Client: The target is the Transcriptional regulator TetR C-terminal Proteobacteria type domain-containing protein from Alphaproteobacteria.

Target sequence: MMLGARDVMLDVFEHPSRNGMVADLHNFAWAYADTVMRPDMLSLARLIIGEVSRFPEIGRAYQASGPDHLLRGIMRYLEDQRDAGRLTFDDAELAAQDLWGLILSAPRTQALYMPDAVPDRATLRRYITNGLRVFLKAYSTHPTQDQDQLAALVQPEPK

Starting minibinder sequence: MLSPSIKEAIKAIKTILKAFFGYDDDETEEKVDEILDDIKDIDDEEDIRDELKKIIVAILKEVA

The predicted pose of the binder on its target:
């Protein structure tokens, strides 16, 4: 059975790694970036955005088909981590939106406007790493421990 | 043969089928061939574009 990109991204959370929450978030961040930064996915997003003024139903259908489902899956994972005592927050939707927005915002926005400006993996690593650092500082119940684990996961690739 | 805006809409349909439904290349081309057959008798280019956008909406709603 082939899984769609939405299901592949959420599968990271349904099969938590043995290395814990920080590894799960890191794996999700890369699965998300590897999906939404594809040239064909960016082209689809541009088509949807370009049509919404004349054809608003296309935007609503796009949101319902992927982004809304993904958001609910992120929320469930974060709620599970809160219940386990690893995260703290009042509003799961806002926490999920913060995670989502922190890991990949500027590079995707730039790529949407400038098709020739697709960032390399070193650039994506900078944004993903910083986004996860900020998220864990704000939401983790053990931020120093989790920051140390994040640093260990993010190693420069050998030349 | 096909205008750039129509080609763009067809590419969008292929992306949705592969990324959201998990279609492989053969399944995608078969579905696209069905869509092209369904619209083959539409003469006006603007009407073709509008129909393809409606198909995009319908496919996206099926995923939802």

Consultant: All structures and outcomes here are computed predictions, not laboratory measurements.

Client: Is binding lower or higher after swapping the binder's T to K at position 15 and K to V at position 54?

Consultant: Far lower, by prediction. Binder T15 nestles against target D40, M41 and L44, while binder K54 only grazes target F55. The variant cannot be placed reliably on the target, so its contacts offer no explanation. The start remains the running best.

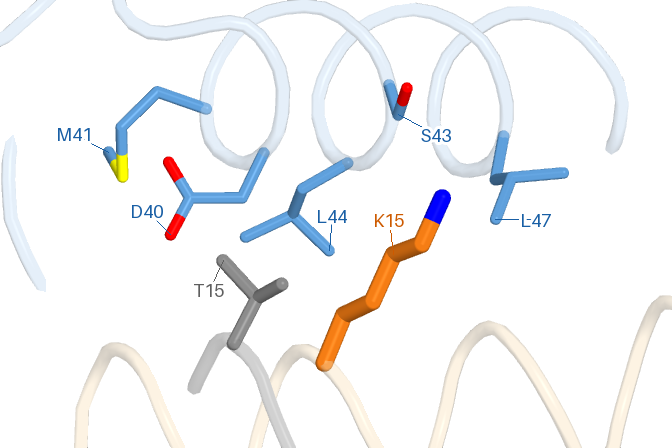
T to K at position 15 near target D40, M41 and L44, with the old side chain gray, the new one orange and target residues blue. These views use one predicted model apiece and draw its polar contacts as dashes; only those that persist from model to model count as bonds in the text.

Client: If the binder carried A to M at position 19, would binding get stronger?

Consultant: Yes, it is predicted to strengthen. This first-helix position keeps its backbone hydrogen bond with target A5, and methionine also reaches target R38 and M41. Its long, flexible side chain probably covers surface that alanine leaves open. This becomes the running best.

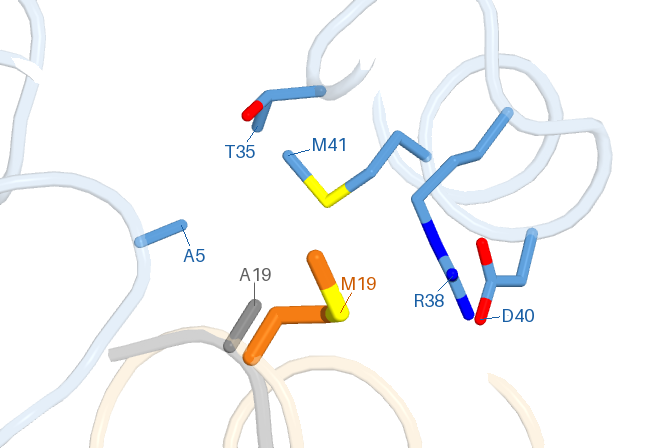
A to M at position 19, with target A5, R38 and M41.

Client: Do E to K at position 8 and D to E at position 50 improve, impair or maintain binding?

Consultant: They are expected to maintain it. Position 8 skims target L47 either way. Position 50 gives up a salt bridge with target R54, which suggests that pairing is dispensable. Neither swap is kept.

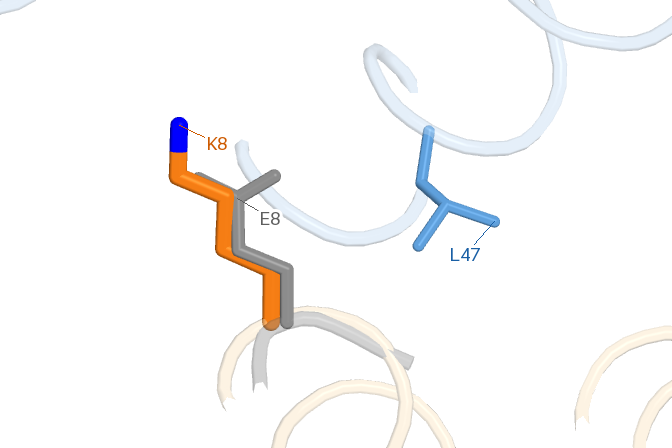
E to K at position 8, with target L47.

Client: Can A to H at position 9 with V to A at position 63 be regarded as beneficial?

Consultant: Yes, the pair is predicted to help. Histidine rests against target L47, which alanine hardly reaches. In the third helix, position 63 loses contact with target S65 but keeps its backbone hydrogen bond to target R6, and binder K61 loses its salt bridge with target E57. The new packing may outweigh these losses, though neither swap is tested alone. Both join the running best.

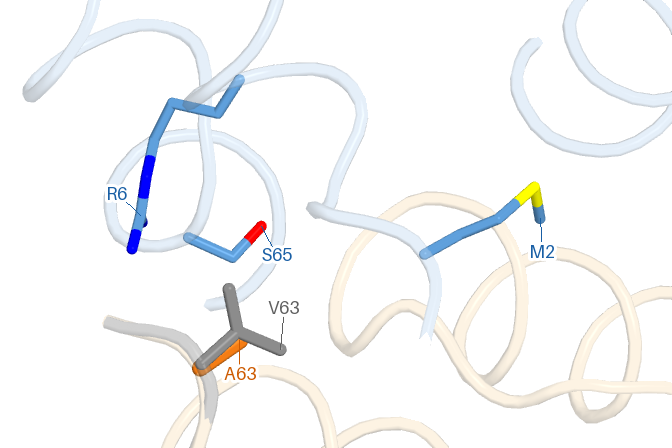
V to A at position 63, with target R6 and S65.

Client: What does E to D at position 46 do to binding?

Consultant: Nothing notable; predicted binding holds steady. Neither acid makes a lasting target contact here, and the swap is dropped.

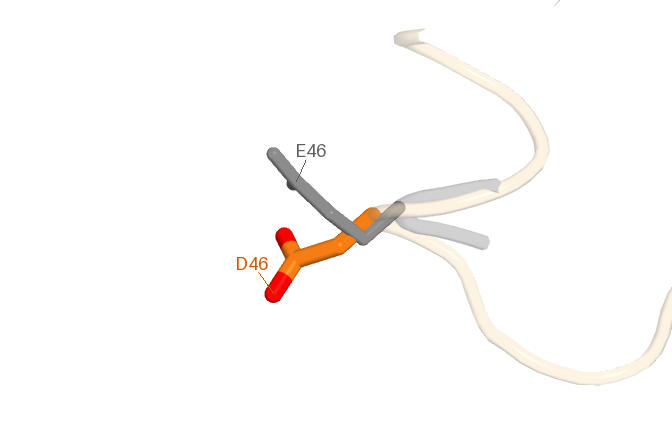
E to D at position 46, with no target residue close enough to draw.

Client: Is binding lower or higher when D to Y at position 38 accompanies E to D at position 46?

Consultant: Neither; it is modelled as essentially the same. Position 38, in the second helix, has no stable hold on the target before or after, and nor does position 46. The running best stands.

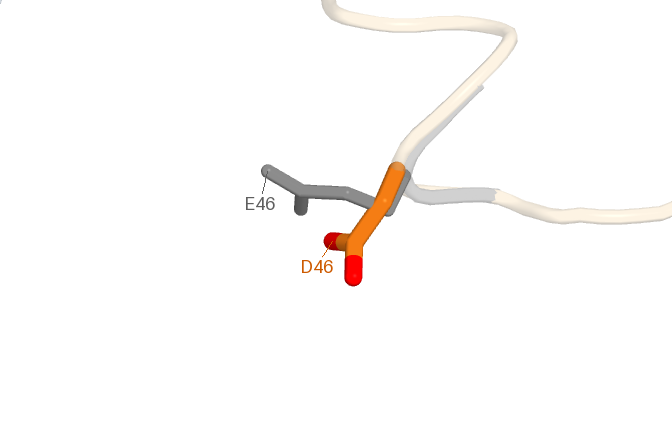
E to D at position 46, with no target residue in drawing range.

Client: Would I to V at position 16 and F to M at position 20 make binding stronger?

Consultant: No, it is predicted to weaken instead. Valine still meets target L44, but methionine retains only target S65, whereas phenylalanine also lies against target M41 and Y62. The broad ring probably fills this hydrophobic patch better, although the smaller valine may share the blame. Both are discarded.

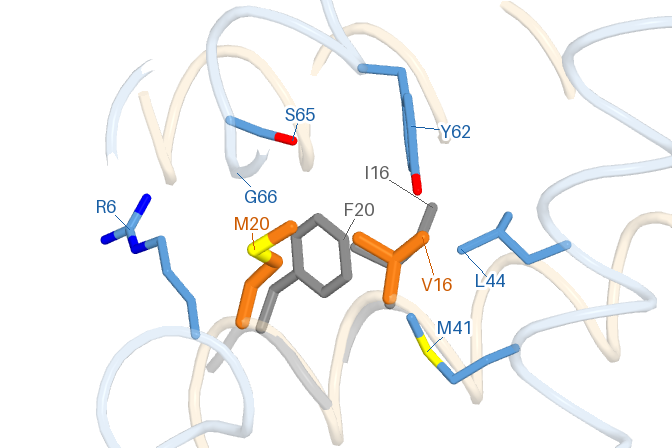
F to M at position 20 and I to V at position 16, with target M41, L44, Y62 and S65.

Client: What is your estimate for K to V at position 53 with V to I at position 57?

Consultant: They likely improve binding, according to the prediction. Valine keeps contact with target E51 and F55, giving up lysine's salt bridge to the former but removing a positive charge beside target R54. Isoleucine brings more bulk to the same target F55, E57 and I58. Less repulsion and fuller packing could both contribute.

Elsewhere, binder A12 now meets target L47 and binder Y23 meets target M1, while binder R49 comes near the like charge of target R54. This variant becomes the running best.

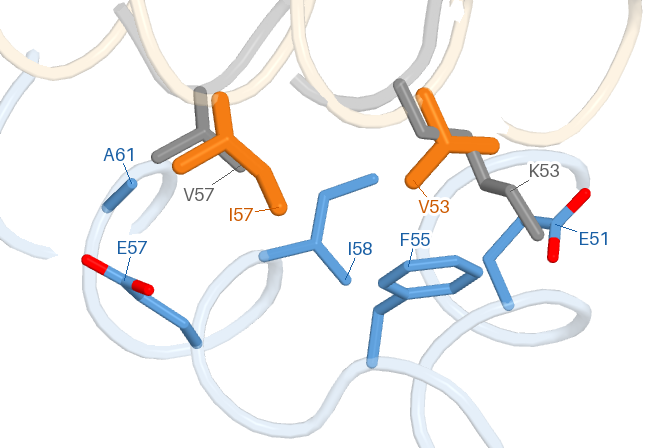
V to I at position 57 and K to V at position 53, with target E51, F55, E57 and I58.

Client: Are M to D at position 19 and A to L at position 64 beneficial?

Consultant: No, they are computed to be detrimental. Aspartate gains a salt bridge with target R38 but sits near the negative target D40. The terminal leucine adds contact with target S65 and loses a backbone hydrogen bond to target H69. Binder F20 also trades target M41 for G66, and binder L60 leaves target S65. The new bridge apparently cannot offset the repulsion and disturbed packing, and neither swap stays.

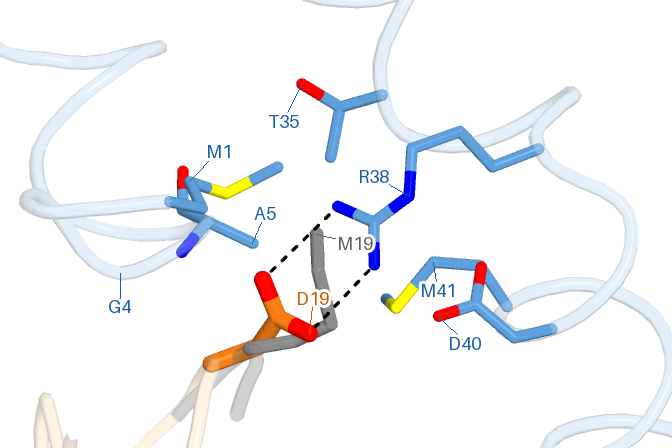
M to D at position 19, with target A5, R38, D40 and M41.

Client: What do I to L at position 16 and D to L at position 50 do?

Consultant: They weaken predicted binding. Position 16 still touches target L44, and position 50 keeps target F55 but loses its bridge to target R54. Binder M19, F20 and G22 lose contacts with target R38, M41 and M2, respectively. Since the bridge goes at no evident cost in an earlier variant, the altered shape at position 16 is a plausible cause. The running best is unchanged.

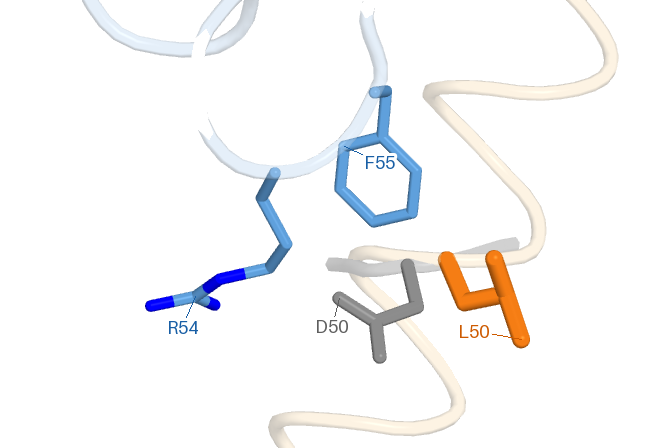
D to L at position 50, with target R54 and F55.

Client: Is binding lower or higher after D to S at position 50 and I to T at position 57?

Consultant: Neither; the prediction is about level. Serine loses the bridge to target R54, and threonine keeps target E57 while letting go of target F55 and I58. The contacts do not explain why this costs so little. Neither swap is adopted.

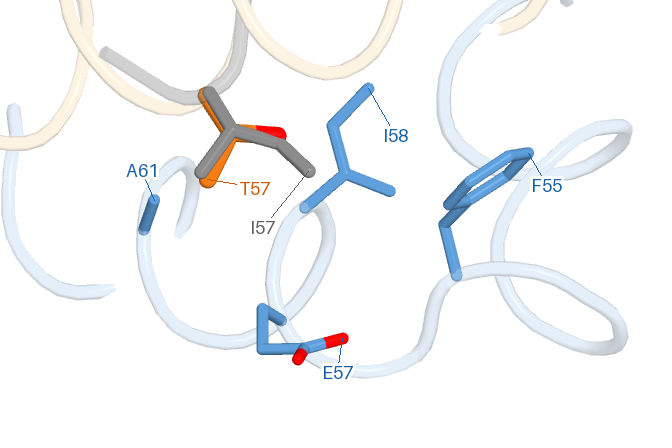
I to T at position 57, with target F55, E57 and I58.

Client: With E to Q at position 46 and K to F at position 61, would binding get stronger?

Consultant: No, it is expected to stay about the same. Position 46 only brushes target R54 either way. Phenylalanine replaces a salt bridge to target E57 with packing against target R60, A61 and A64, perhaps an even trade. The running best stays.

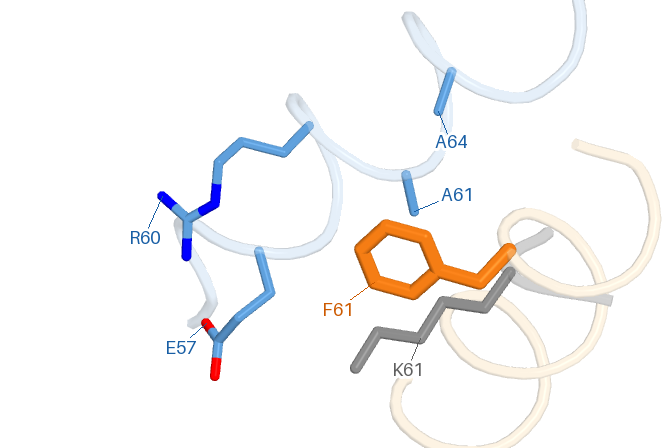
K to F at position 61, with target E57, R60, A61 and A64.

Client: Estimate the effect of Y to W at position 23 with E to Q at position 46.

Consultant: Modelled binding is likely maintained. The loop tryptophan loses tyrosine's contact with target M1, while glutamine settles against target R54. Neither contact seems decisive, and both swaps are left behind.

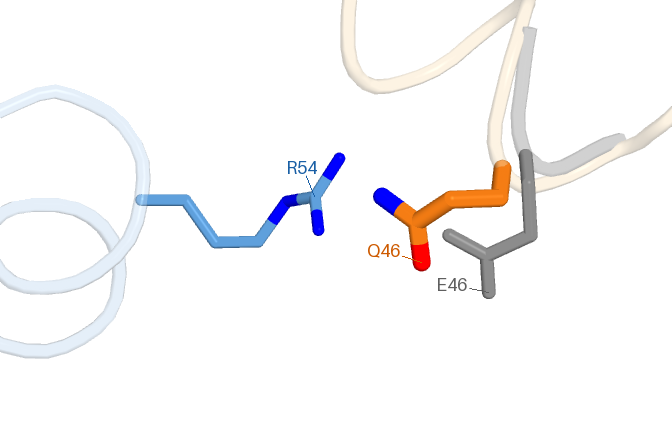
E to Q at position 46, with target R54.

Client: Can F to Y at position 21 with L to R at position 60 count as beneficial?

Consultant: No, the pair is predicted to be severely detrimental. Position 21 scarcely reaches the target in either form. Binder L60 lies against target A61, Y62 and S65; arginine stays there, hydrogen bonding to the Y62 backbone and to S65, while binder F20 loses target S65. Burying a charge in this largely nonpolar site probably costs more than those bonds return, though that swap is not isolated. Neither is kept.

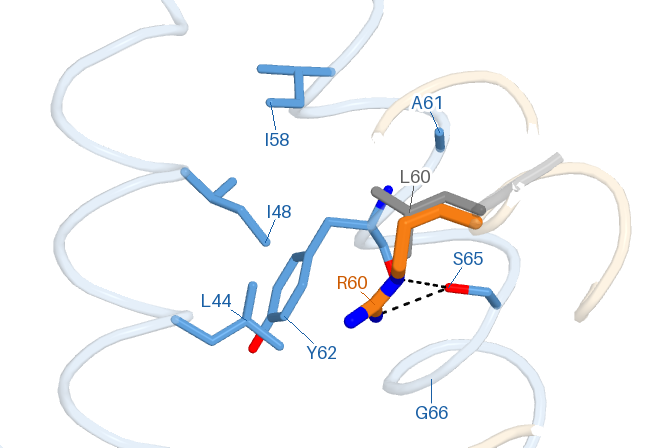
L to R at position 60, with target A61, Y62 and S65.

Client: What happens with R to K at position 49 and A to M at position 63?

Consultant: Nothing notable; computed binding holds steady. Lysine loses both the attraction to target E51 and the repulsion from target R54, which may cancel. Methionine keeps the backbone bond to target R6 and adds contact with target S65, without evident benefit. The running best stands.

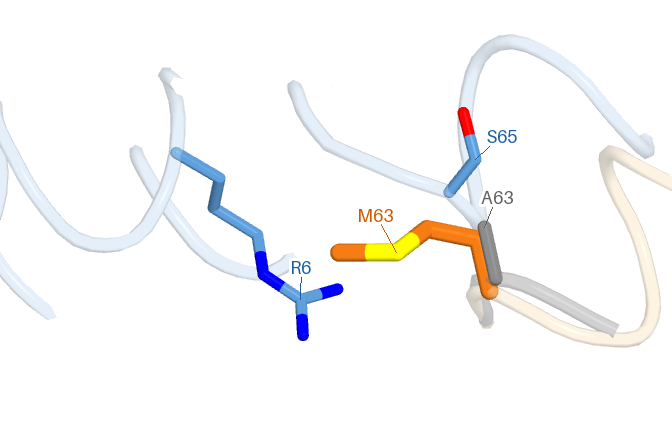
A to M at position 63, with target R6 and S65.

Client: Is binding lower or higher after G to N at position 22 and K to L at position 61?

Consultant: Essentially the same, by prediction. Like glycine, the loop asparagine hydrogen bonds to the backbone of target M2, and it also leans on target M2 and L3. Leucine exchanges the bridge to target E57 for contact with target A61. Both sites appear tolerant, and neither swap carries forward.

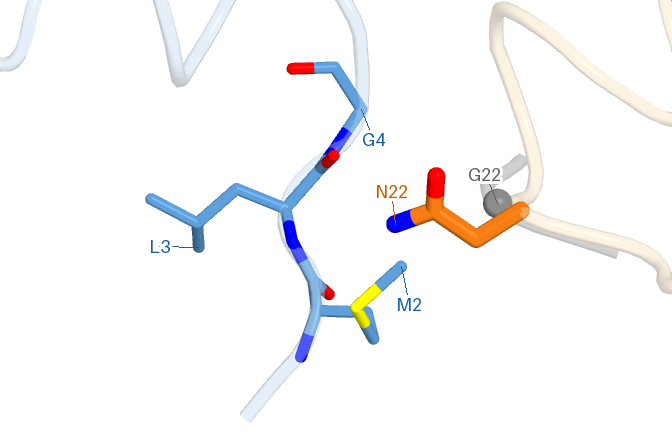
G to N at position 22, with target M2, L3 and G4.

Client: If the binder carried T to K at position 15 and M to W at position 19, would binding strengthen?

Consultant: No, it is predicted to weaken sharply. Lysine touches only target D40, losing threonine's hold on target M41 and L44. Tryptophan trades target R38 for D40, and binder F20 slips off target M41. Both variants with lysine at position 15 fare very badly, suggesting that a long, charged residue fits poorly, though each includes a second swap. The running best is retained.

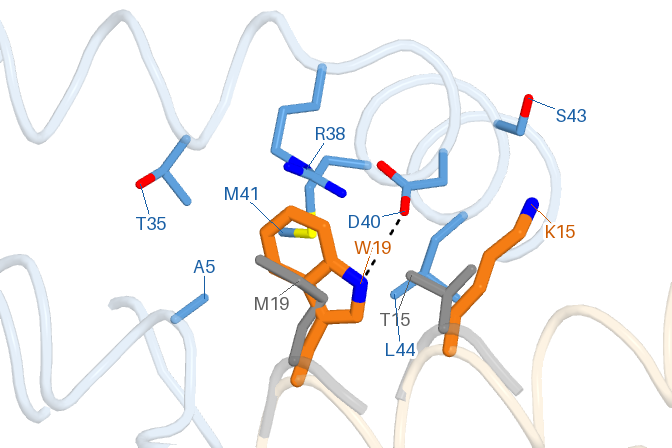
M to W at position 19 and T to K at position 15, with target R38, D40, M41 and L44.

Client: Does K to E at position 61 improve, impair or maintain binding?

Consultant: It is expected to maintain it. Glutamate loses the bridge to target E57 and merely grazes target A61. Tolerating a lone charge reversal suggests that the bridge adds little. The swap is not kept.

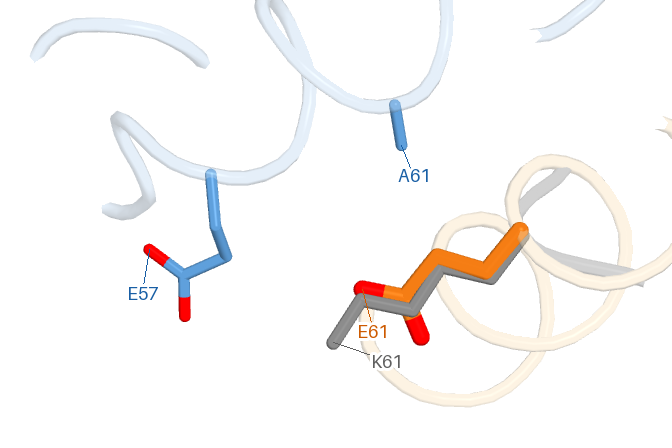
K to E at position 61, with target E57 and A61.

Client: Is R to Q at position 49 beneficial?

Consultant: No, it is predicted to be inconsequential. Glutamine replaces the salt bridge to target E51 with a hydrogen bond and removes the like charge near target R54, plausibly a balanced exchange. The running best stays.

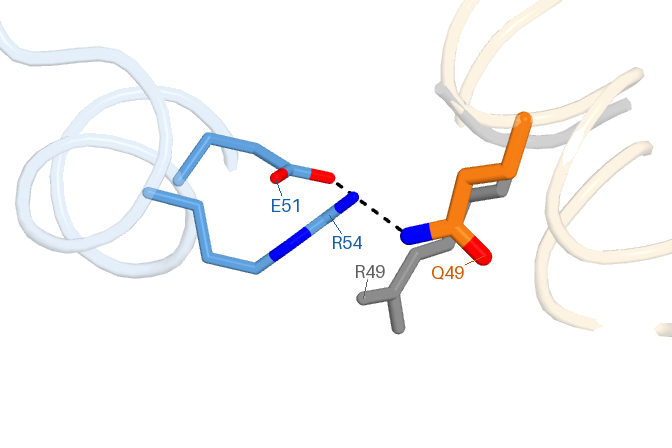
R to Q at position 49, with target E51 and R54.

Client: Which design is best overall?

Consultant: The one combining A to H at position 9, A to M at position 19, K to V at position 53, V to I at position 57 and V to A at position 63. Its predicted binding is far better than the starting design's, and its interface is confidently modelled.

Final sequence: MLSPSIKEHIKAIKTILKMFFGYDDDETEEKVDEILDDIKDIDDEEDIRDELVKIIIAILKEAA

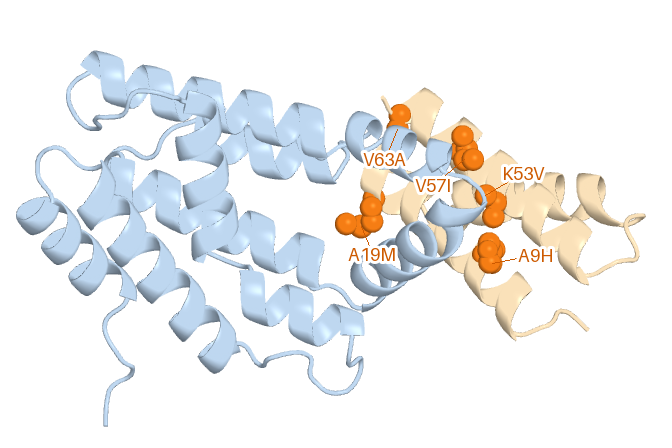
The whole final complex, with the target pale blue, the binder pale orange and side chains that differ from the start as orange spheres.

Client: What does this target want from a binder?

Consultant: The predictions favor a mostly uncharged, closely fitted face formed by the binder's first and third helices. Around target M41 and L44, they prefer a compact threonine at position 15, isoleucine at 16, flexible methionine at 19 and an aromatic ring at 20. Leucine at 60 covers target A61, Y62 and S65.

They also favor histidine at 9, which meets target L47 and hydrogen bonds to target E51, and branched nonpolar residues at 53 and 57 beside target F55, although threonine is tolerated at 57. Among the gains, only methionine at 19 is established by a single swap.

The predictions argue against charges at binder positions 15, 19 and 60, and against reshaping 16 or 20, with the caveat that all these come from paired swaps. Positions 46, 49 and 61 accept varied side chains, so preserving the nonpolar core looks more valuable than adjusting the salt bridges around it.